# Reading an antibody interface on a DUF2283 protein

A strand glutamate is the most distinctive residue of this site: in the starting model, a lysine from the antibody's CDR-H3 loop meets it through charge, side-chain packing and a backbone hydrogen bond. The target is a DUF2283 domain-containing protein from a marine sediment metagenome, and the binder is an antibody Fv. Nothing here is measured; all structures and binding effects are computational predictions.

Target sequence: MKISYDTLAKAVYIELEKTRVAKTKEFAPEVFLDFDYKGELIGVELLNPGTLYLRKIAKTFHKPELARVHPRVIAEKAYV

Starting design: VH: QVQLVQSGAEVKKPGASVKLSCKASGYTFTDYYMHWVRQAPGQSLEWLGWIDTEDGDTQYSQKFQDRVTITRDTSARTSYMELSSLRSGDTAVYFCARDHRYLKPRKLAYWGKGTLVTVSS VL: DIQMTQSPDSLAVSLGERATINCKSSQSLLDSDIKRNLLAWYQQKPGQPPKVLIYWASSRQSGVPDRFSASGSGTDFTLTISSLQAADVAVYYCHQSLSSRWTFGQGTKVEIK

A model of the two together, with the target as the first chain:
């Protein structure tokens, strides 16, 4: 799992798999999900980042690693 | 801090080629596409193309596809743009700008300062 | 390539008055996956690179003043400066990213009357 933060955009991308994106859906306002051709969740985008939806996404798509992303990890990436 | 440092001004004759560089620092180079955009004096912005800095895949504008080549050197965190068969109409400032490879808002939020290329006989 | 046409080419507006810039694309800019129009607005001041103001047709970039707003969908888009300031003298470009081959409009020069 790789986390990329764009400090100018104040957005976070969480890469679960390095595969081609087949479809993107807006899960919630400013929260986007990328899926591969098999329908597996491969990436999560958070605009104006917060962790509010990560637990729900983790449960819905069976990706428990998302529920363990700590708010401090998001904040620390903002300073790199 | 994020920086895009572009190479110095160039003076070329018609028929020559020019190769410009854009060195990135302060961020993960392979997380961003690099775009090249030019602007002739007093004229509109013209998008030239982008490169995927991770795998080297490119896309070019239809107008320039026969004359432009965009490359990168990942270890140097540098993108290059080469324009061949120069003519006086290619006199312009050439910008590099980054675009996050994953984020859904596709936009050029950070630009280099530009490189002036002058083509004169 | 998707053609982007702005109007007017230039605009002179008194300080504190409203400036309105239009952009028309040769095809719809609506992305069917994310349900957003992939239209952005850029400001360019003399001697500077462009600065993004608006993305997704109407979303203001962080740090851009509230007097900048934008609307539109499909093929017709508008940028509005509600109360023009001296700092807003610039050329404004619309831009599409729906295609992998990006295009800019020809630009609209905004000056103080």
């Amino acid at each position: 799992m790789k986390i990329s933060y764009d400090t100018l955009a104040k957005a976070v991308y969480i890469e679960l798999e390095k595969t081609r994106v087949a479809k993107t859906k807006e899960f919630a306002p400013e929260v986007f999900l990328d899926f591969d051709y098999k329908g597996e969740l491969i990436g999560v985008e958070l605009l104006n980042p917060g962790t509010l939806y990560l637990r729900k996404i983790a449960k819905t798509f069976h990706k428990p690693e998302l529920a363990r992303v700590h708010p401090r990890v998001i904040a620390e990436k903002a300073y790199v | 801090q994020v920086q895009l440092v572009q190479s110095g001004a160039e003076v070329k004759k018609p028929g020559a080629s020019v190769k410009l560089s854009c060195k990135a620092s302060g961020y993960t180079f392979t997380d961003y596409y690099m775009h090249w955009v030019r602007q002739a004096p007093g004229q509109s912005l013209e998008w030239l193309g982008w490169i995927d800095t991770e795998d080297g895949d490119t896309q070019y504008s239809q107008k320039f596809q026969d004359r432009v080549t965009i490359t990168r050197d990942t270890s140097a965190r540098t993108s290059y743009m080469e324009l061949s068969s120069l003519r006086s109409g290619d006199t312009a400032v050439y910008f590099c700008a980054r675009d996050h490879r994953y984020l859904k808002p596709r936009k050029l939020a950070y630009w280099g300062k530009g490189t002036l290329v002058t083509v004169s006989s | 390539d998707i053609q982007m046409t702005q109007s007017p080419d230039s605009l002179a507006v008194s300080l504190g008055e409203r400036a309105t810039i239009n952009c028309k694309s040769s095809q719809s800019l609506l992305d069917s996956d994310i349900k957003r129009n992939l239209l952005a607005w850029y400001q360019q001041k003399p001697g500077q690179p462009p600065k993004v103001l608006i993305y997704w047709a109407s979303s203001r970039q962080s740090g851009v003043p509230d007097r900048f707003s934008a609307s539109g969908s499909g093929t017709d888009f508008t940028l509005t400066i509600s109360s023009l300031q001296a700092a807003d003298v610039a050329v404004y470009y619309c831009h599409q990213s729906l295609s992998s081959r990006w295009t800019f409009g020809q630009g609209t020069k905004v000056e103080i009357k």

Numbering is sequential along each chain. Antibody residues carry a VH or VL label, and unlabelled residues belong to the target. The glutamate is Glu45 and its partner is VH Lys104. Around them, the site mixes charged residues such as Asp6, Glu15 and Glu26 with the nonpolar surfaces of Leu8, Tyr13, Phe32 and Leu47. Each step mutates the current lead, the best design so far, and is compared with it.

## Step 1: VH Arg98 and VL Arg36

The VH p.Arg98Gln/VL p.Arg36Tyr substitutions are predicted to reduce affinity sharply. In the starting design, VH Arg98 in CDR-H3 forms a salt bridge with Asp6, and VL Arg36 in CDR-L1 forms one with Glu26. Neither replacement is positively charged, and the variant cannot be placed reliably on the target. Lost charge pairing is a plausible cause, though the blame cannot be divided. The starting design stays.

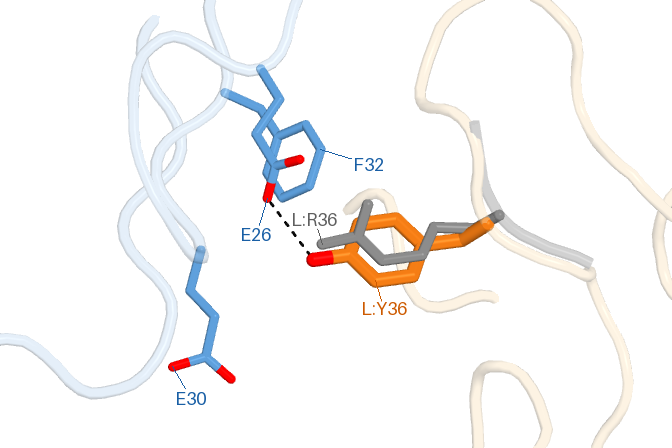
VL p.Arg36Tyr near Glu26, Glu30 and Phe32, with the old side chain in gray, the new one in orange and target residues in blue. The close-ups each come from a single predicted structure, whose polar contacts are dashed; the text follows the consensus of the predictions, so the two can differ.

## Step 2: VH Lys104 and VL Tyr55

VH p.Lys104Arg/VL p.Tyr55Leu appears, in the model, to impair binding severely. VH Lys104 lies against Thr24, Phe32 and Glu45 and pairs its charge with Asp34 and Glu45, whereas framework residue VL Tyr55 only grazes Glu30. Arginine keeps the charge, but its broad, flat tip may suit this space poorly. With no dependable pose for the variant, that remains a guess, and the leucine could also contribute. Both are discarded.

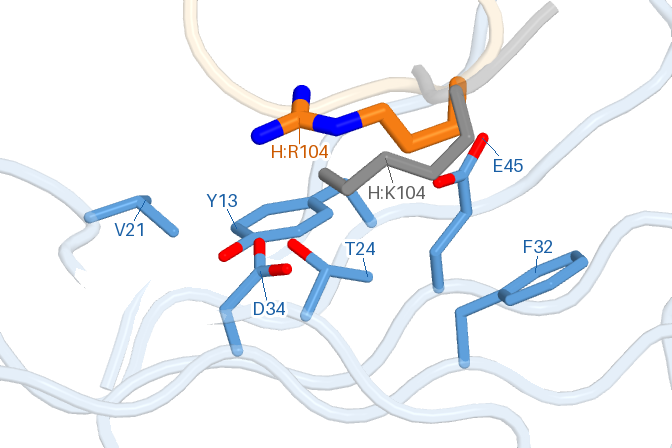
VH p.Lys104Arg with Thr24, Phe32, Asp34 and Glu45.

## Step 3: VH Ala109

Scoring of VH p.Ala109Leu places its predicted binding above the current lead. Alanine at this CDR-H3 position hardly reaches Leu8, while leucine rests against both Leu8 and Ala9 in a target loop. The longer nonpolar side chain probably fills a gap and shields greasy surface from water. Since it is the only mutation, it earns the credit and is carried forward.

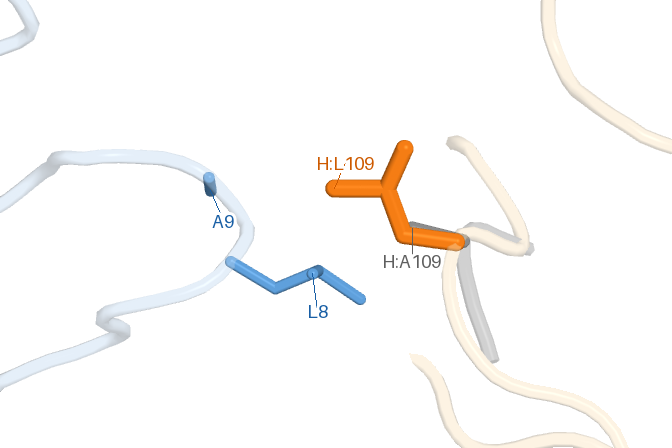
VH p.Ala109Leu beside Leu8 and Ala9.

## Step 4: VL Arg36 and VL Ser62

The predicted binding outcome for VL p.Arg36Glu/p.Ser62Phe is a large loss. Glutamate puts a negative charge where arginine paired with Glu26, and phenylalanine removes the CDR-L2 hydroxyl that hydrogen-bonded to Lys10. No trustworthy pose emerges, and the pair is dropped. Together with step 1, this suggests that VL position 36 needs its positive charge, although it changes alongside another residue both times.

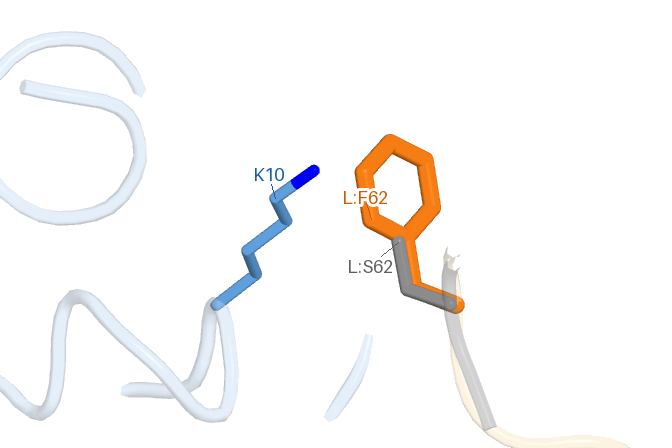
VL p.Ser62Phe near Lys10, with the variant laid onto the earlier design's pose.

## Step 5: VL Gln61

The VL p.Gln61Pro substitution reduces predicted affinity. The CDR-L2 glutamine only brushes Leu8, and proline makes no lasting contact, but the effects spread further. VH Asp31 and VH His100 lose their hydrogen bonds to Ser4, and VH Lys104 leaves Phe32. VH Asp31 also moves near the like-charged Glu15. New salt bridges to Lys18 and Arg20 evidently do not compensate. Proline's constrained backbone may shift how the Fv sits, and glutamine is retained.

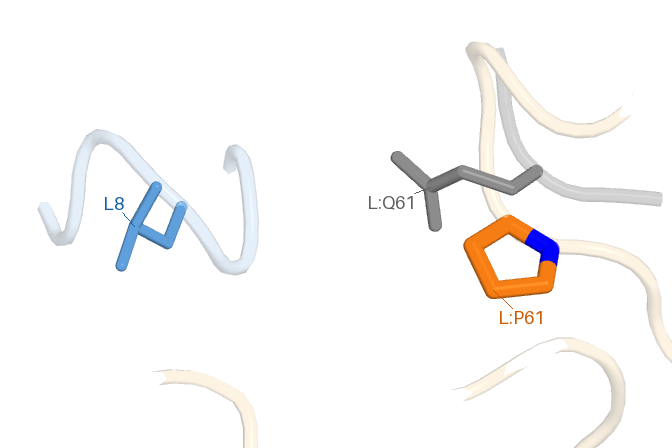
VL p.Gln61Pro beside Leu8.

## Step 6: VH Tyr102 and VH Pro105

VH p.Tyr102Leu/p.Pro105Lys appears to have essentially no effect on modelled binding. Within CDR-H3, leucine preserves the tyrosine's packing against Tyr13 and Glu15 but cannot hydrogen-bond to Glu15, which gains a salt bridge with VH Arg101. Lysine keeps the proline's contact with Leu47 and adds a hydrogen bond to the Ala9 backbone. These exchanges may simply cancel, and the current lead is unchanged.

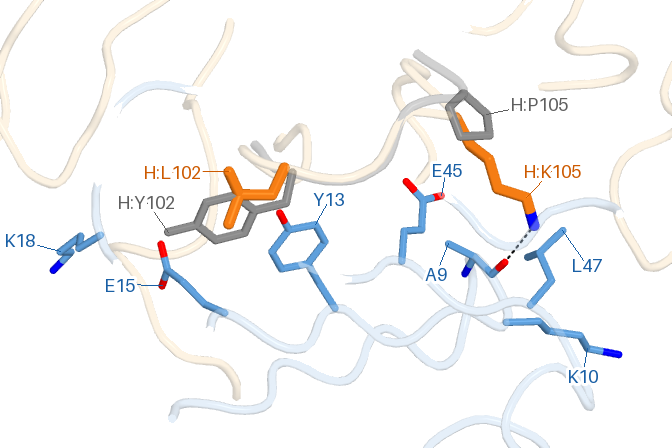
VH p.Tyr102Leu/p.Pro105Lys among Ala9, Tyr13, Glu15 and Leu47.

## Step 7: VH Leu103 and VH Leu109

Scoring of VH p.Leu103Phe/p.Leu109Tyr puts its expected binding below the current lead. VH Leu103 in CDR-H3 sits against Asp6, Ala11 and Glu45, and phenylalanine extends that reach to Ala9, Val12 and Tyr13. The tyrosine keeps Leu8 and hydrogen-bonds to its backbone, but gives up Ala9. Touching more of the target need not mean fitting it better: these rigid rings may be harder to accommodate. Both leucines stay.

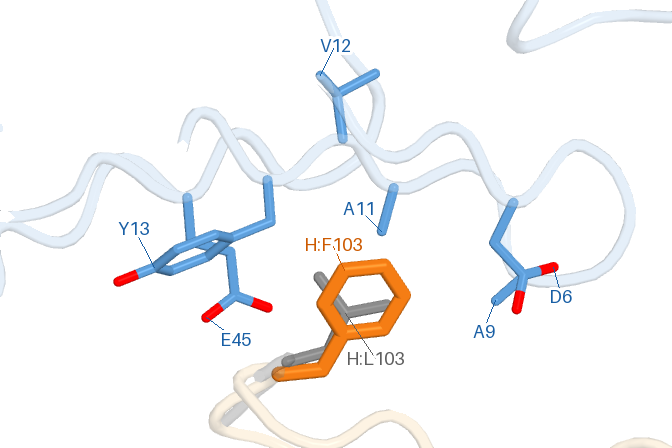
VH p.Leu103Phe surrounded by Asp6, Ala9, Ala11, Val12, Tyr13 and Glu45.

## Step 8: VH Asp99 and VH Lys107

For VH p.Asp99Asn/p.Lys107Ala, the computed binding outcome is a gain. Neither CDR-H3 position holds a persistent contact with the target, before or after. Their neighbours do change: VH His100 and VH Leu103 settle against Tyr13, and VH Tyr102 reaches Val21. Removing these charges may let the loop adopt a better-fitting shape, an indirect effect that cannot be assigned to either mutation. Both join the current lead.

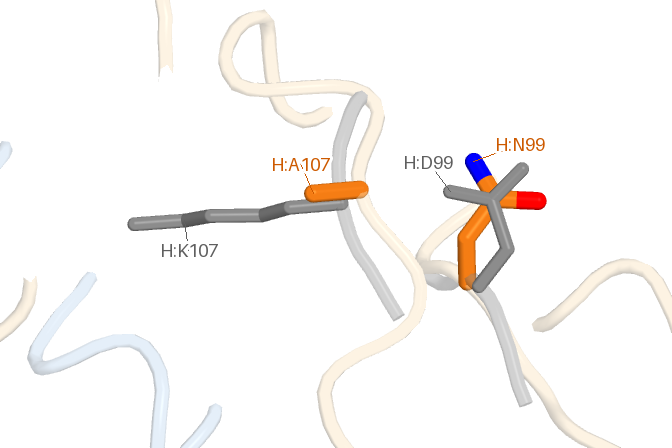
VH p.Asp99Asn/p.Lys107Ala, with no target residue close enough to be drawn.

## Step 9: VH Tyr102 and VH Pro105

The VH p.Tyr102Leu/p.Pro105Gln substitutions are predicted to enhance affinity. Leucine keeps Tyr13 but loses the tyrosine's contacts with Glu15 and Val21, and VH His100 slips off Tyr13. Glutamine retains Leu47, leans against Ala9 and hydrogen-bonds to its backbone, which proline cannot do. It is tempting to credit that bond, but lysine makes it too in step 6, without a net gain. The background also differs between the two steps, so the cause is unresolved. Both mutations are carried forward.

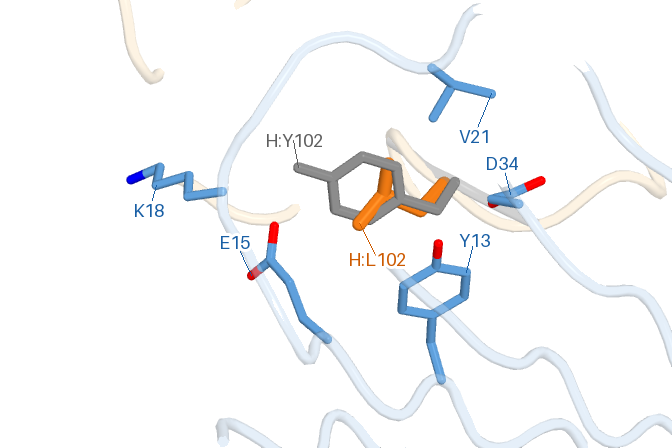
VH p.Tyr102Leu near Tyr13, Glu15 and Val21.

## Step 10: VH Leu103 and VH Gln105

VH p.Leu103Phe/p.Gln105Pro appears to weaken predicted binding. Phenylalanine adds Ala9 to the leucine's existing partners, Asp6, Ala11, Tyr13 and Glu45. Proline keeps Leu47 but loses the packing and hydrogen bond at Ala9, and VH Tyr32 stops resting against Asp6. As in step 7, the ring may crowd its surroundings, though the proline could equally be responsible. Neither is kept.

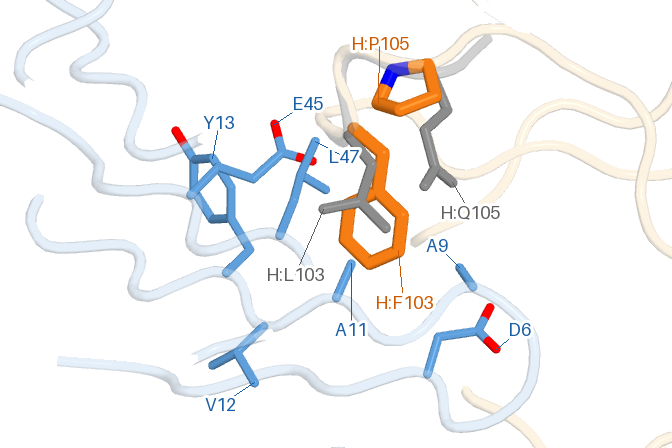
VH p.Leu103Phe/p.Gln105Pro with Asp6, Ala9, Ala11, Tyr13, Glu45 and Leu47.

## Step 11: VH Arg106 and VL Asp31

Scoring of VH p.Arg106Lys/VL p.Asp31Asn places its predicted binding above the current lead. These positions, in CDR-H3 and CDR-L1 respectively, have no stable target contact in either form. VH Gln105 even loses its hold on Ala9 and Leu47, so the contacts do not explain the gain. Removing a negative charge might help near an acidic surface, but that is speculation. The pair is adopted.

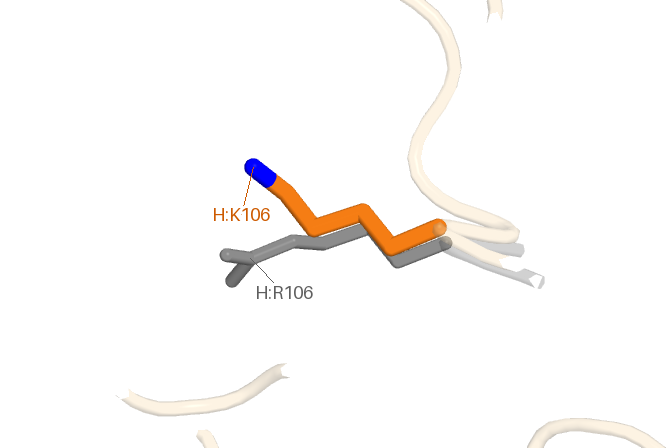
VH p.Arg106Lys, with no target residue near enough to be drawn.

## Step 12: VH Lys104 and VH Leu109

The modelled binding outcome for VH p.Lys104His/p.Leu109Tyr is a loss. Histidine keeps the packing against Thr24 and Glu45 and the backbone hydrogen bond to Glu45. Being shorter and mostly uncharged, however, it trades the salt bridges for a hydrogen bond to Asp34, and it misses Phe32. The tyrosine covers Leu8 and Ala9 as leucine does, while VL Ser62 loses its hydrogen bond to Lys10. Lost charge pairing is the likelier explanation, though it is not isolated. The current lead stands.

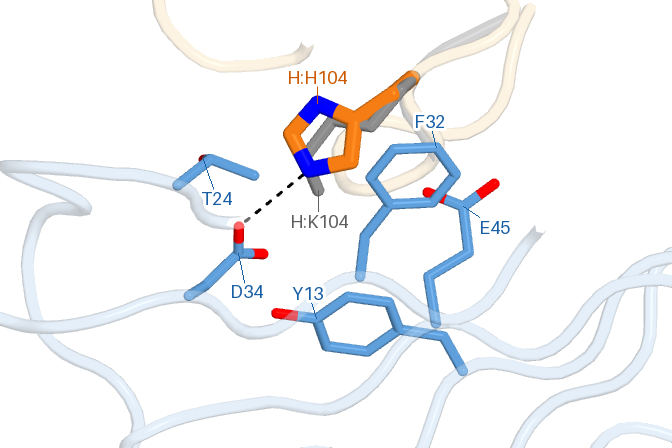
VH p.Lys104His with Thr24, Phe32, Asp34 and Glu45.

## Step 13: VH Leu102 and VH Gln105

The VH p.Leu102Tyr/p.Gln105Pro substitutions, which reverse step 9, reduce predicted affinity. Tyrosine regains Val21 and its hydrogen bond to Glu15, and proline rests on Leu47 where glutamine now only skims Ala9. However, VH Arg101 loses its salt bridge to Glu15. Leucine may help by leaving that glutamate available to the arginine, as it does in step 6. Leucine and glutamine both remain.

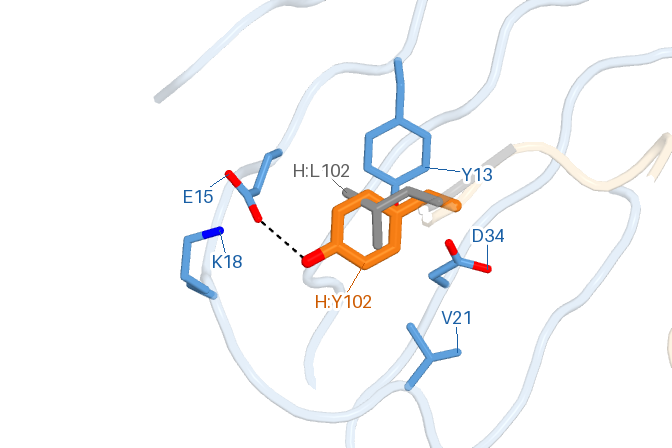
VH p.Leu102Tyr near Tyr13, Glu15 and Val21.

## Step 14: VH Tyr32 and VH Lys104

VH p.Tyr32Leu/p.Lys104Arg appears to impair computed binding severely. In CDR-H1, leucine loses both the tyrosine's hydrogen bond and its packing at Asp6, although VH Tyr110 picks up a hydrogen bond there. Arginine preserves the salt bridges to Asp34 and Glu45, but leaves Phe32 and hydrogen-bonds to Thr24 instead of lying against it. VL Asp33 also loses its salt bridge with Lys23. This echoes step 2 and suggests that charge alone is insufficient at VH position 104, though the missing tyrosine may matter as much. Both are discarded.

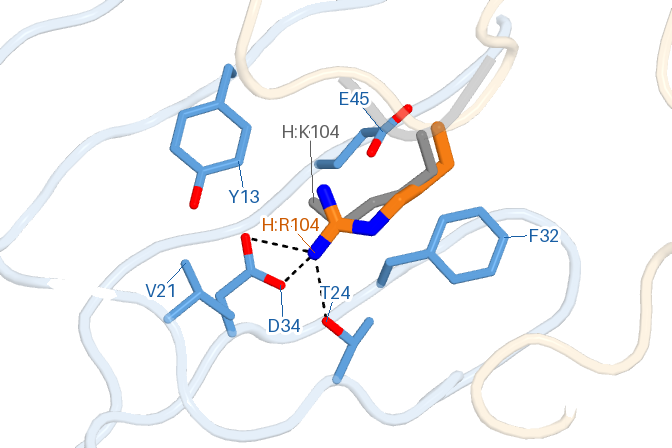
VH p.Lys104Arg among Thr24, Phe32, Asp34 and Glu45.

## Step 15: VH Leu102 and VH Leu109

Scoring of VH p.Leu102Gly/p.Leu109Ala puts its expected binding far below the current lead. Glycine has no side chain to lay against Tyr13 and Glu15, and it may also loosen the loop. Alanine touches Leu8 but no longer Ala9, undoing step 3. Contacts gained elsewhere, including VH His100 against Tyr13, apparently cannot replace this nonpolar bulk. The leucines are retained.

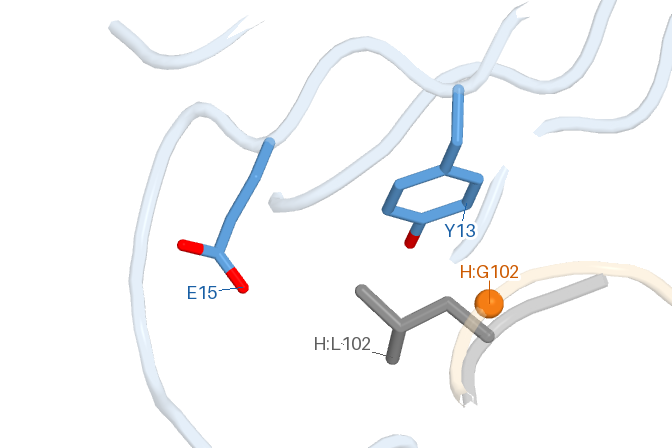
VH p.Leu102Gly beside Tyr13 and Glu15.

## Step 16: VH Leu102

The predicted binding outcome for VH p.Leu102Asp is a loss. Aspartate still contacts Tyr13, but it brings a negative charge close to Glu15, and the salt bridge between VH Arg101 and Glu15 disappears. With only this residue changed, repulsion and disrupted charge pairing make a reasonable explanation. Leucine stays.

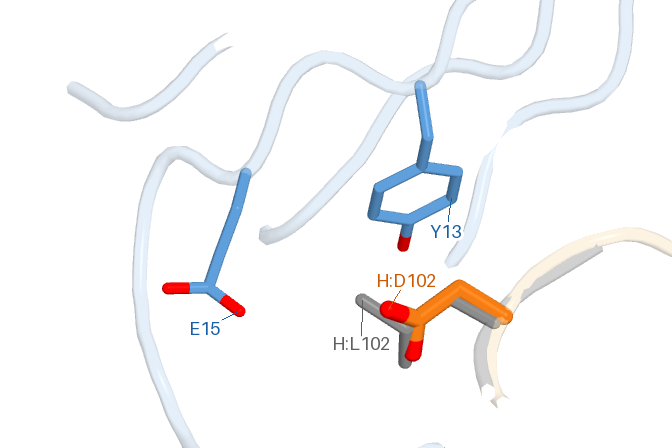
VH p.Leu102Asp beside Tyr13 and Glu15.

## The final design

The best design overall comes from step 11 and carries VH p.Asp99Asn/p.Tyr102Leu/p.Pro105Gln/p.Arg106Lys/p.Lys107Ala/p.Ala109Leu with VL p.Asp31Asn. Its predicted binding is far better than that of the starting design, and its interface is modelled with confidence.

Final sequence: VH: QVQLVQSGAEVKKPGASVKLSCKASGYTFTDYYMHWVRQAPGQSLEWLGWIDTEDGDTQYSQKFQDRVTITRDTSARTSYMELSSLRSGDTAVYFCARNHRLLKQKALLYWGKGTLVTVSS VL: DIQMTQSPDSLAVSLGERATINCKSSQSLLNSDIKRNLLAWYQQKPGQPPKVLIYWASSRQSGVPDRFSASGSGTDFTLTISSLQAADVAVYYCHQSLSSRWTFGQGTKVEIK

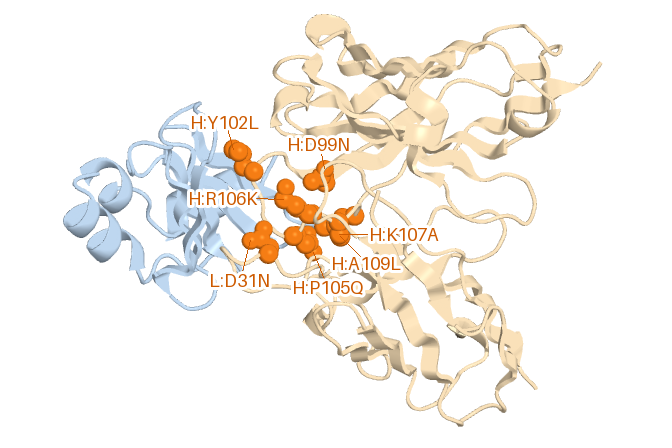
The final complex, with the target in pale blue, the binder in pale orange and side chains that differ from the start as orange spheres.

## What this target wants from a binder

The predictions favor positive partners for the target's acidic residues: VH Lys104 for Asp34 and Glu45, VH Arg98 for Asp6, VH Arg101 for Glu15 and VL Arg36 for Glu26. Lysine seems especially suitable at VH position 104 because it also lies against Thr24 and Phe32. The models retain hydrogen bonds from VH Tyr32 to Asp6 and from VL Ser62 to Lys10, along with VL Ile34 and VL Trp56 against Phe32.

Between these polar contacts, they favor medium-sized nonpolar side chains: VH Leu102 on Tyr13, VH Leu103 on Ala11 and Tyr13, and VH Leu109 on Leu8 and Ala9. The last has the most direct support. Glutamine at VH position 105 and changes to outlying loop residues also accompany predicted gains, for less certain reasons.

The clearest things to avoid are a negative charge at VH position 102 and proline at VL position 61. On evidence from paired mutations, the predictions also disfavor removing the positive partners, replacing VH Lys104 even with arginine, putting aromatic rings at VH positions 103 and 109, and shrinking the leucines that cover the target's nonpolar surface.